# Reading substitutions in a minibinder against a PH domain protein

The surface in question is a patch of β-strands and an adjoining helix on a Pleckstrin Homology (PH) domain-containing protein from Jatrophihabitans sp. GAS493.

Target sequence: MVCALTLFISISISKRRWSRIPTFVPAGGWGAVCVDARSRYAWRGMLLESSGLRLVTAKGMTVGTLSWRDIAETDVGAVTVANTVVSHVGLILTLKTGRTLQFLFPSPTTMMTYPSGLALRAASEIDRRRGAAIPSDFVWPQE

Starting 65-residue minibinder: MEEKFAEALRLAERVRDPELRRDHRKALRRLQRVYRRAKGTGDEAEVERLFDELFRALMEQLASQ

Computed backbone of the complex, before any changes:
Amino acid sequence: MVCALTLFISISISKRRWSRIPTFVPAGGWGAVCVDARSRYAWRGMLLESSGLRLVTAKGMTVGTLSWRDIAETDVGAVTVANTVVSHVGLILTLKTGRTLQFLFPSPTTMMTYPSGLALRAASEIDRRRGAAIPSDFVWPQE
Amino acid sequence: MEEKFAEALRLAERVRDPELRRDHRKALRRLQRVYRRAKGTGDEAEVERLFDELFRALMEQLASQ
């Protein structure tokens, strides 16, 4: 049984370790701490930029990027953490290659829960930026 | 449960941000399909838990706008 003190200390350490992620968000950007659900211990900062999303370590070092053009679909739904049977509401990105990436968004308060509102916010922020980055044909309104 | 999905989808139309409205609708419809396949199985409780999380997020969004 994990005692309340051990749990409190663990939450505090996680909050401190990941507290810098907001400072890495570019102006007009959006960011959050996330967990790559398909990879054990793959906590990341997710930073949404004009050109795409960037995954970073707690210290802000880039570990991966994905341009907006590489994403075919953004969904929110059941995401199962690797090697578990427990599902949470998370973000599902379908790439144009057909590959999927799945993320959970820990609560910044507890770091142990995954509120669905954060996944929904992340999805909307991605879709808004992806839509703005993809050129559209401009047609004067006719009707 | 079907009544709950119908009410949530109706409320999702009140989300003002179009991208967020679309994402709320998609998430609810996706979970509704999962529910229909899980009906009569041991997975119904898990679907209900996930619905409650989505519904809470929806109600918080509506309250904030």
């Amino acid at each position: 049984m994990v005692c309340a003190l051990t749990l409190f200390i663990s939450i505090s350490i996680s909050k401190r370790r990941w507290s810098r992620i907001p400072t890495f968000v570019p102006a007009g950007g959006w960011g959050a701490v996330c967990v790559d659900a398909r990879s054990r211990y793959a906590w990341r900062g997710m930073l949404l930029e004009s050109s795409g999303l960037r995954l970073v370590t707690a210290k802000g070092m880039t570990v991966g990027t994905l341009s907006w053009r590489d994403i075919a679909e953004t969904d929110v739904g059941a995401v199962t953490v690797a090697n578990t049977v427990v599902s949470h509401v998370g973000l599902i990105l379908t790439l144009k290659t057909g590959r999927t990436l799945q993320f959970l968004f820990p609560s910044p308060t507890t770091m142990m829960t995954y509120p669905s509102g954060l996944a929904l916010r992340a999805a909307s922020e991605i879709d808004r930026r992806r839509g703005a980055a993809i050129p559209s044909d401009f047609v004067w309104p006719q009707e | 449960m079907e009544e709950k999905f119908a009410e949530a989808l109706r409320l999702a139309e009140r989300v003002r941000d179009p991208e967020l409205r679309r994402d709320h609708r998609k998430a609810l419809r996706r979970l509704q399909r999962v529910y229909r396949r899980a009906k009569g199985t041991g997975d119904e409780a898990e679907v209900e838990r996930l619905f409650d999380e989505l519904f809470r997020a929806l109600m918080e969004q509506l309250a904030s706008q």

The target's strands supply E73–A78, S87–V89 and I92, while its helical side runs from S116 to R128. All structures and binding effects here are computed rather than measured. The starting design has no reliable placement on the target. Each variant is built from the best design so far, called the parent.

1. Does K26F/A27V/L54E hurt or help predicted binding? It hurts. Binder helix 2 gains hydrophobic bulk and helix 3 trades a leucine for a charge, but neither design docks convincingly, so contacts cannot explain the loss.

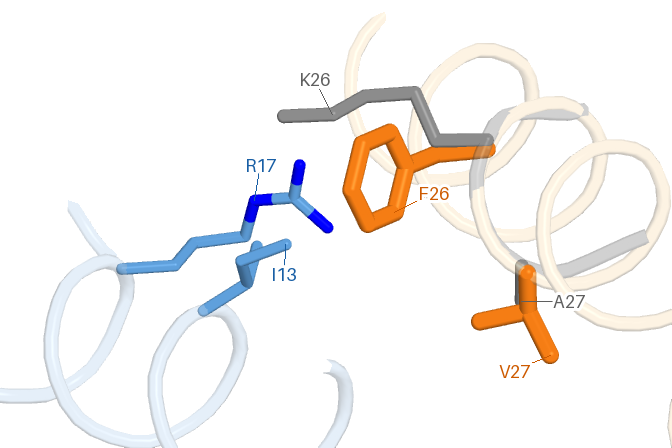
K26F and A27V near target I13 and R17, with old side chains grey, new ones orange and target residues blue. Throughout, dashed lines are the polar contacts of just the one model drawn; the description keeps to bonds found in a majority of the models.

2. Is complex formation predicted to be favoured or disfavoured by E19L? Favoured. The binder now takes a defined position, with L19 on helix 2 resting against target D127 and R128. Leucine can cover the carbon portions of these charged side chains, whereas glutamate might be repelled by D127. This variant becomes the parent.

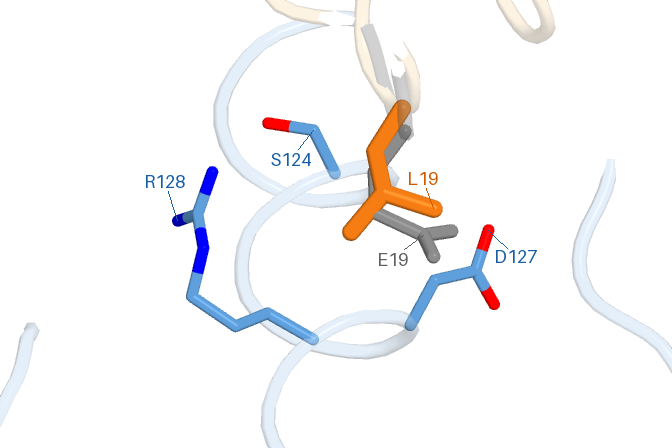
E19L beside target S124, D127 and R128.

3. Is the A27L variant a stronger or weaker binder than the parent? Much weaker, by prediction. The binder's A27, on helix 2, sits against target V76, and with leucine there the placement becomes uncertain. The fit probably leaves room for little more than a methyl group.

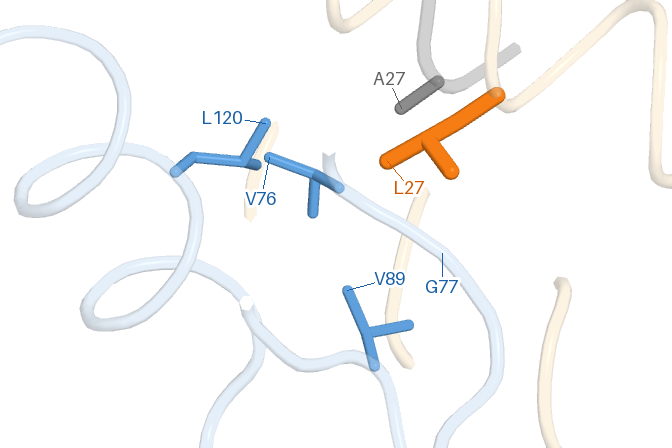
A27L with target V76, G77, V89 and L120.

4. Does D23H help or hurt modelled binding? It helps greatly. On binder helix 2, D23 hydrogen-bonds to the backbone of target S124 but lies close to the like charge of D127. Histidine instead hydrogen-bonds to D127 and nestles against target T74, A123 and S124, while binder L19 also reaches S124. The gain plausibly comes from replacing repulsion with a ring that both fills the site and supplies a polar partner. D23H is carried forward.

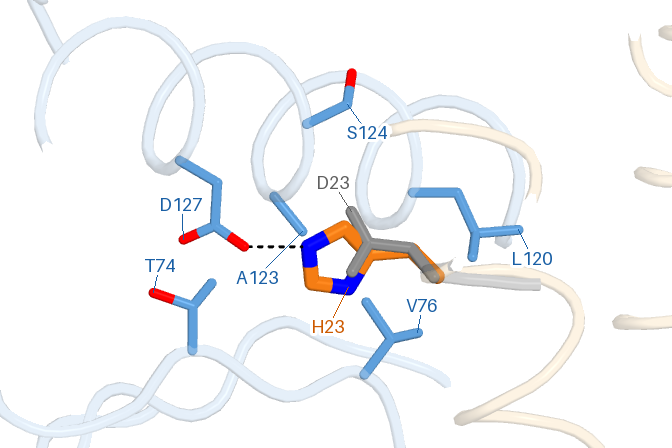
D23H among target T74, A123, S124 and D127.

5. Does L19F/H23I/L50Y favour or disfavour the computed complex? It strongly disfavours it. Binder F19 loses target S124, and I23 cannot hydrogen-bond to target D127. On helix 3, Y50 adds contact with target A78 and V89, yet binder E46 loses its hydrogen bond to S87, E53 its bond to the V89 backbone, and L54 its packing against V89. No single substitution can be blamed.

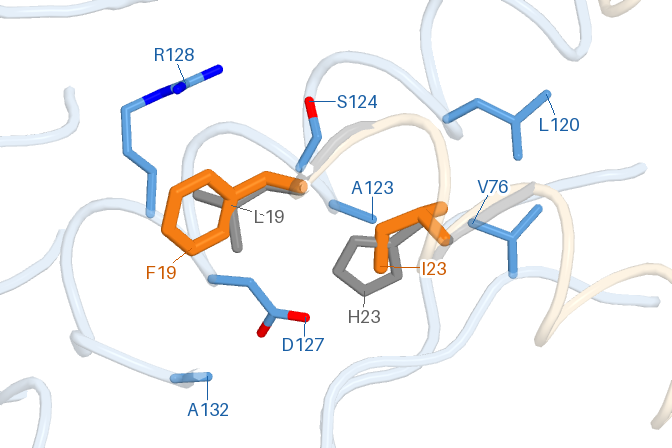
H23I and L19F with target L120, A123, S124, D127 and R128.

6. Is A57V expected to bind more strongly or more weakly than the parent? Far more weakly. A57 on binder helix 3 lies against target S116, whereas the variant docks differently, with V57 meeting target P135 and F138. Branched valine is probably too bulky for the original fit.

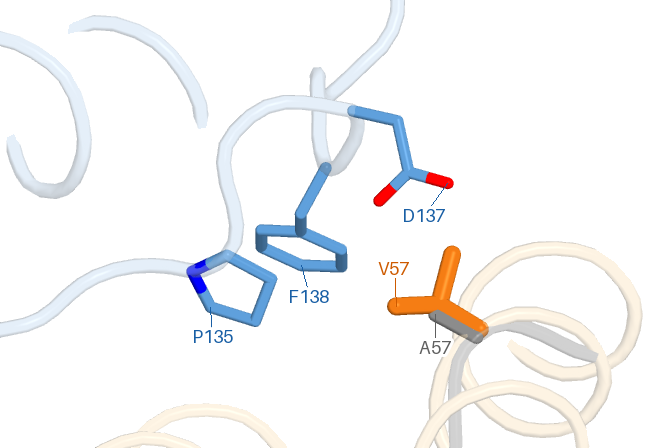
A57V near target P135, D137 and F138.

7. Does R33T hurt or help predicted binding? Neither. At this helix 2 position, neither arginine nor threonine keeps a lasting contact with the target, which likely explains the indifference. The parent stays.

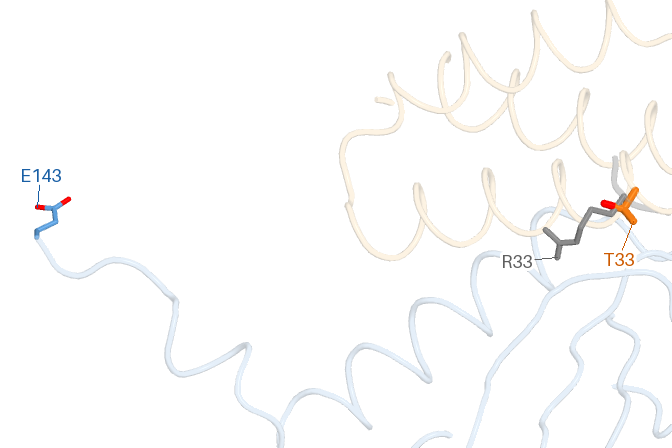
R33T shown with target E143.

8. Is complex formation favoured or disfavoured by H23R? Strongly disfavoured in the prediction, with no dependable docking left. Arginine could in principle pair with target D127, so opposite charge alone seems insufficient. Its long chain may not fit where the compact ring meets target T74, A123 and S124.

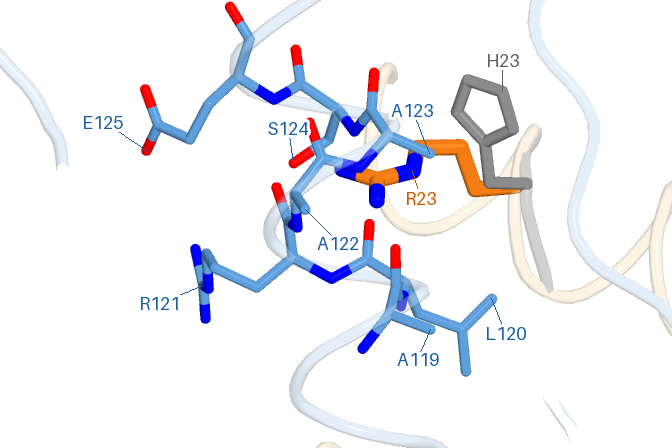
H23R with the target stretch from A119 to E125.

9. Is L19A/H24F/E53M a stronger or weaker predicted binder than the parent? Much weaker. The binder shifts: A19 gives up target S124, D127 and R128 and only grazes A133, F24 leaves target L120, and M53 meets target P141 instead of V89 and S116. Unchanged binder residues H23, A27 and E46 lose contacts too. Shrinking L19 is a plausible cause, but the three effects cannot be separated.

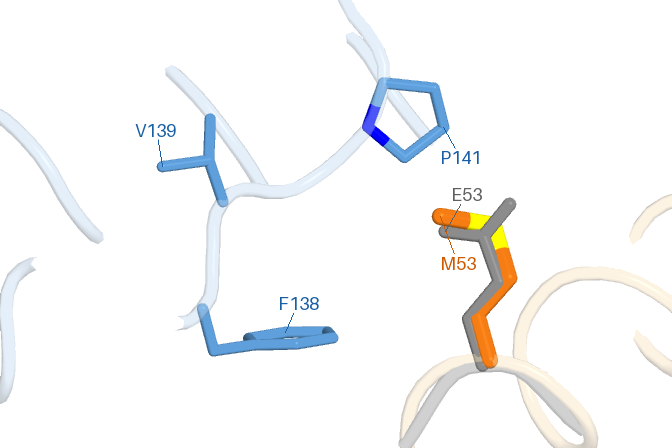
E53M near target F138, V139 and P141.

10. Does H23L help or hurt computed binding? It hurts badly. Leucine still lies against target A123 and S124 but loses T74 and the hydrogen bond to D127. Together with the other substitutions at binder position 23, this suggests that the site needs histidine's combination of shape and polarity.

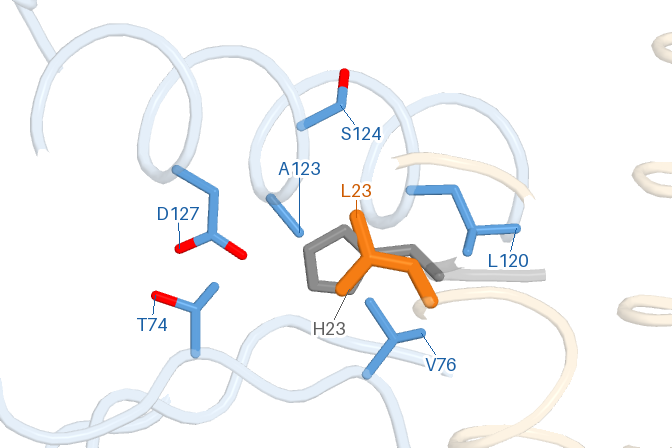
H23L among target T74, A123, S124 and D127.

11. Is the modelled complex favoured or disfavoured by R22N/V34E/E46K? Favoured. On binder helix 2, N22 gives up a salt bridge to target D127, and E34 begins to brush target A78. On helix 3, K46 only skims target S87 where glutamate made a hydrogen bond, and L50 exchanges S87 for A78. These contacts do not readily explain the gain, and no substitution can be credited alone. All three enter the parent.

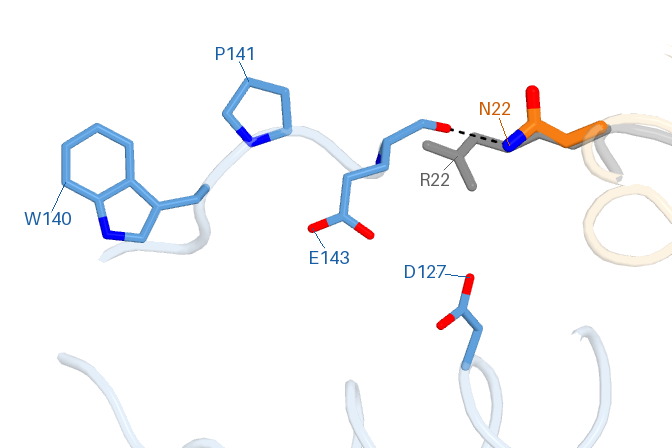
R22N with target D127, W140, P141 and E143.

12. Is E53H predicted to bind more strongly or more weakly than the new parent? About on par. Histidine at this helix 3 position loses packing against target V89 but keeps the backbone hydrogen bond to target S116, which presumably depends little on the side chain. E53 is retained.

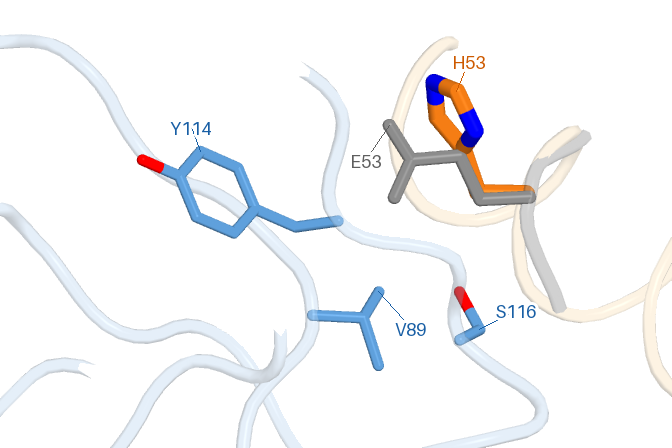
E53H beside target V89, Y114 and S116.

13. Does A27S/R30H/Q61L hurt or help predicted binding? It hurts severely, and the binder has no trustworthy placement. In the parent, A27 meets target V76, R30 lightly touches target D75–G77 and I92, and Q61 has no persistent partner. A polar hydroxyl against V76 could be costly, though this variant does not isolate it.

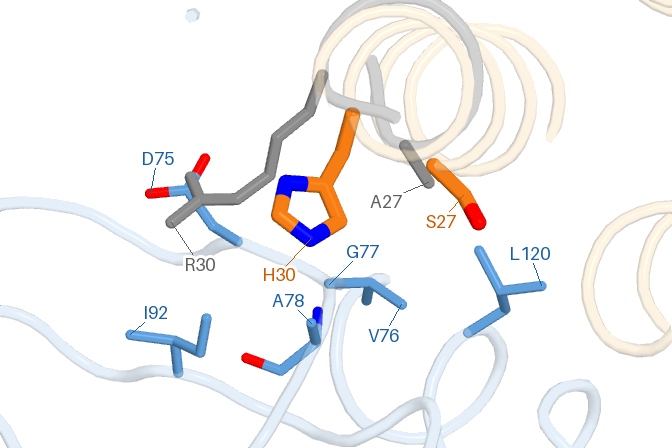
A27S and R30H with target D75, V76, G77 and I92.

14. Is complex formation expected to be favoured or disfavoured by E53A? Neither. Like histidine, alanine loses target V89 while the binder backbone still hydrogen-bonds to target S116. This strengthens the inference that the glutamate side chain contributes little. The parent is unchanged.

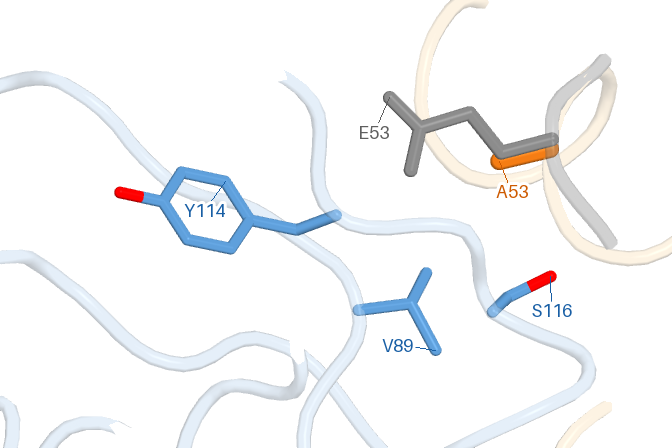
E53A beside target V89, Y114 and S116.

15. Is Q61E a stronger or weaker binder than the parent? The two are predicted to be about equal. Glutamate on binder helix 3 forms a salt bridge with target R121, where glutamine has no lasting contact. The attraction may only repay the cost of drawing both charges away from water. The substitution is not kept.

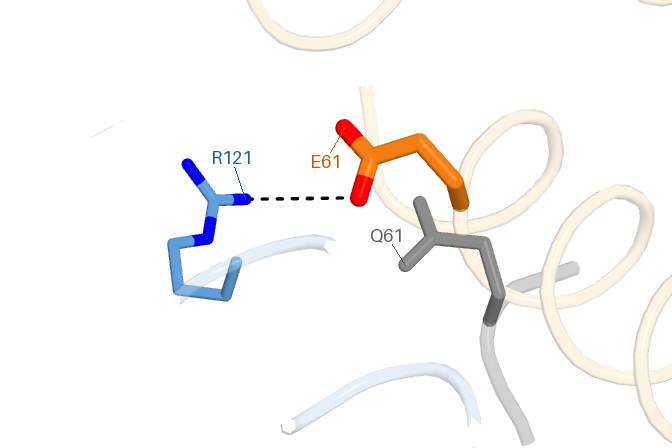
Q61E with target R121.

16. Does L54P help or hurt modelled binding? It hurts greatly. Binder L54 rests against target V89, and the proline variant finds no clear docking position. Proline removes that leucine and lacks the backbone NH needed for helical hydrogen bonding, so it probably distorts helix 3 as well.

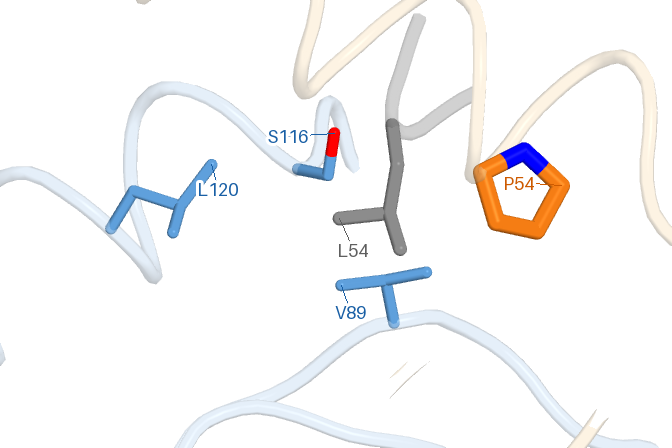
L54P with target V89, S116 and L120.

17. Does K46R favour or disfavour the computed complex? Formation is essentially unaffected. The binder's lysine grazes target S87, and arginine grazes both S87 and A78. With the charge preserved and the contacts marginal, little seems to be at stake. K46 stays.

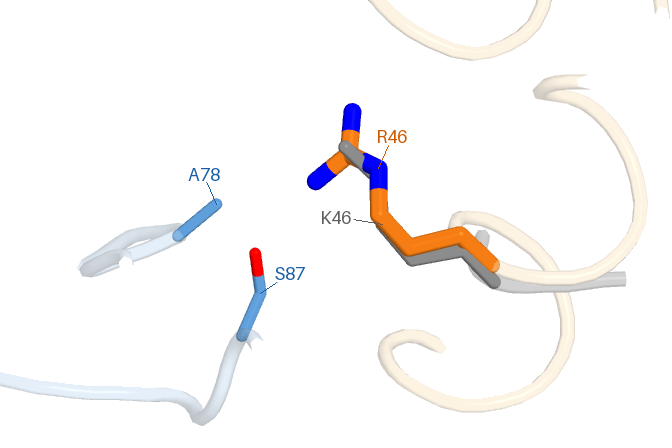
K46R near target A78 and S87.

18. Is R30Q/E34D/L50Y a stronger or weaker predicted binder than the parent? Weaker. The shorter Q30 and D34 lose their light contacts with the target's strands. Y50 keeps target A78 and V89 but trades H88 for S87, while binder L54 and A57 come away from V89 and S116. Tyrosine may prop helix 3 off the surface, since both variants containing it lose the L54 contact, but it is never tested alone.

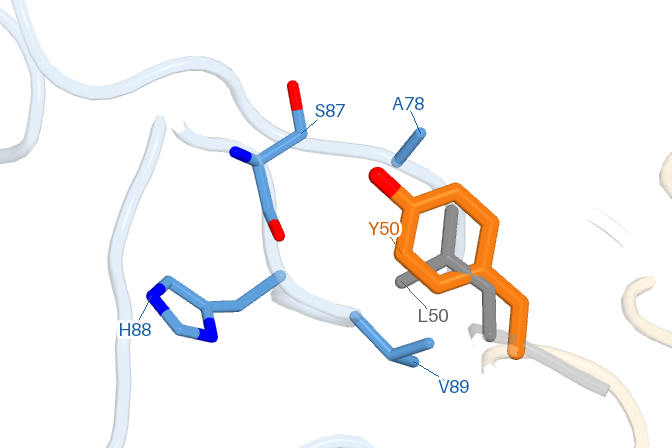
L50Y among target A78, S87, H88 and V89.

The best design is variant 11, which carries E19L/R22N/D23H/V34E/E46K. It has a confidently modelled interface and is predicted to bind far better than the start.

Final sequence: MEEKFAEALRLAERVRDPLLRNHHRKALRRLQREYRRAKGTGDEAKVERLFDELFRALMEQLASQ

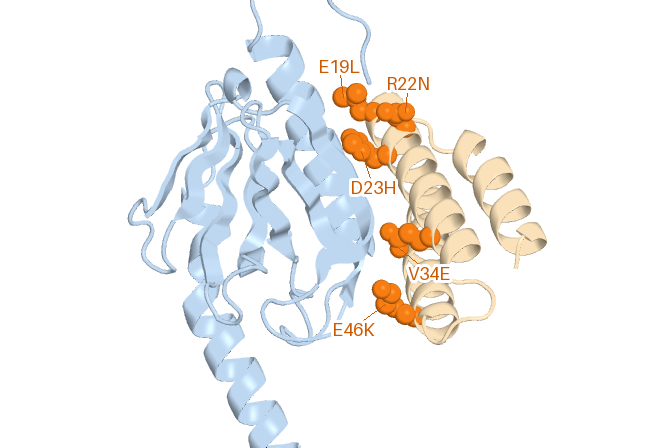
The final complex, with the target pale blue, the binder pale orange and side chains that differ from the start as orange spheres.

The predictions favour a binder that spans the target's helix and strands with closely fitting side chains. The clearest preference is histidine at binder position 23, packing against target T74, A123 and S124 and hydrogen-bonding to D127. Aspartate, arginine and leucine all fare much worse there. Nearby, leucine is preferred to glutamate at position 19, against target S124, D127 and R128. Binder L20 and H24 cover target L120, and binder D17 and K26 form salt bridges with target R128 and D75, although none of these four is tested alone.

Elsewhere, the predictions favour small alanines at binder positions 27 and 57, facing target V76 and S116, and leucines at 50 and 54 around target V89. Position 53 appears to contribute mainly through its backbone, and positions 33, 46 and 61 tolerate the single substitutions tried. The changes to avoid are extra bulk at 27 or 57, an acid at 19 or 23 beside target D127, and proline at 54. An added salt bridge does not by itself promise better predicted binding.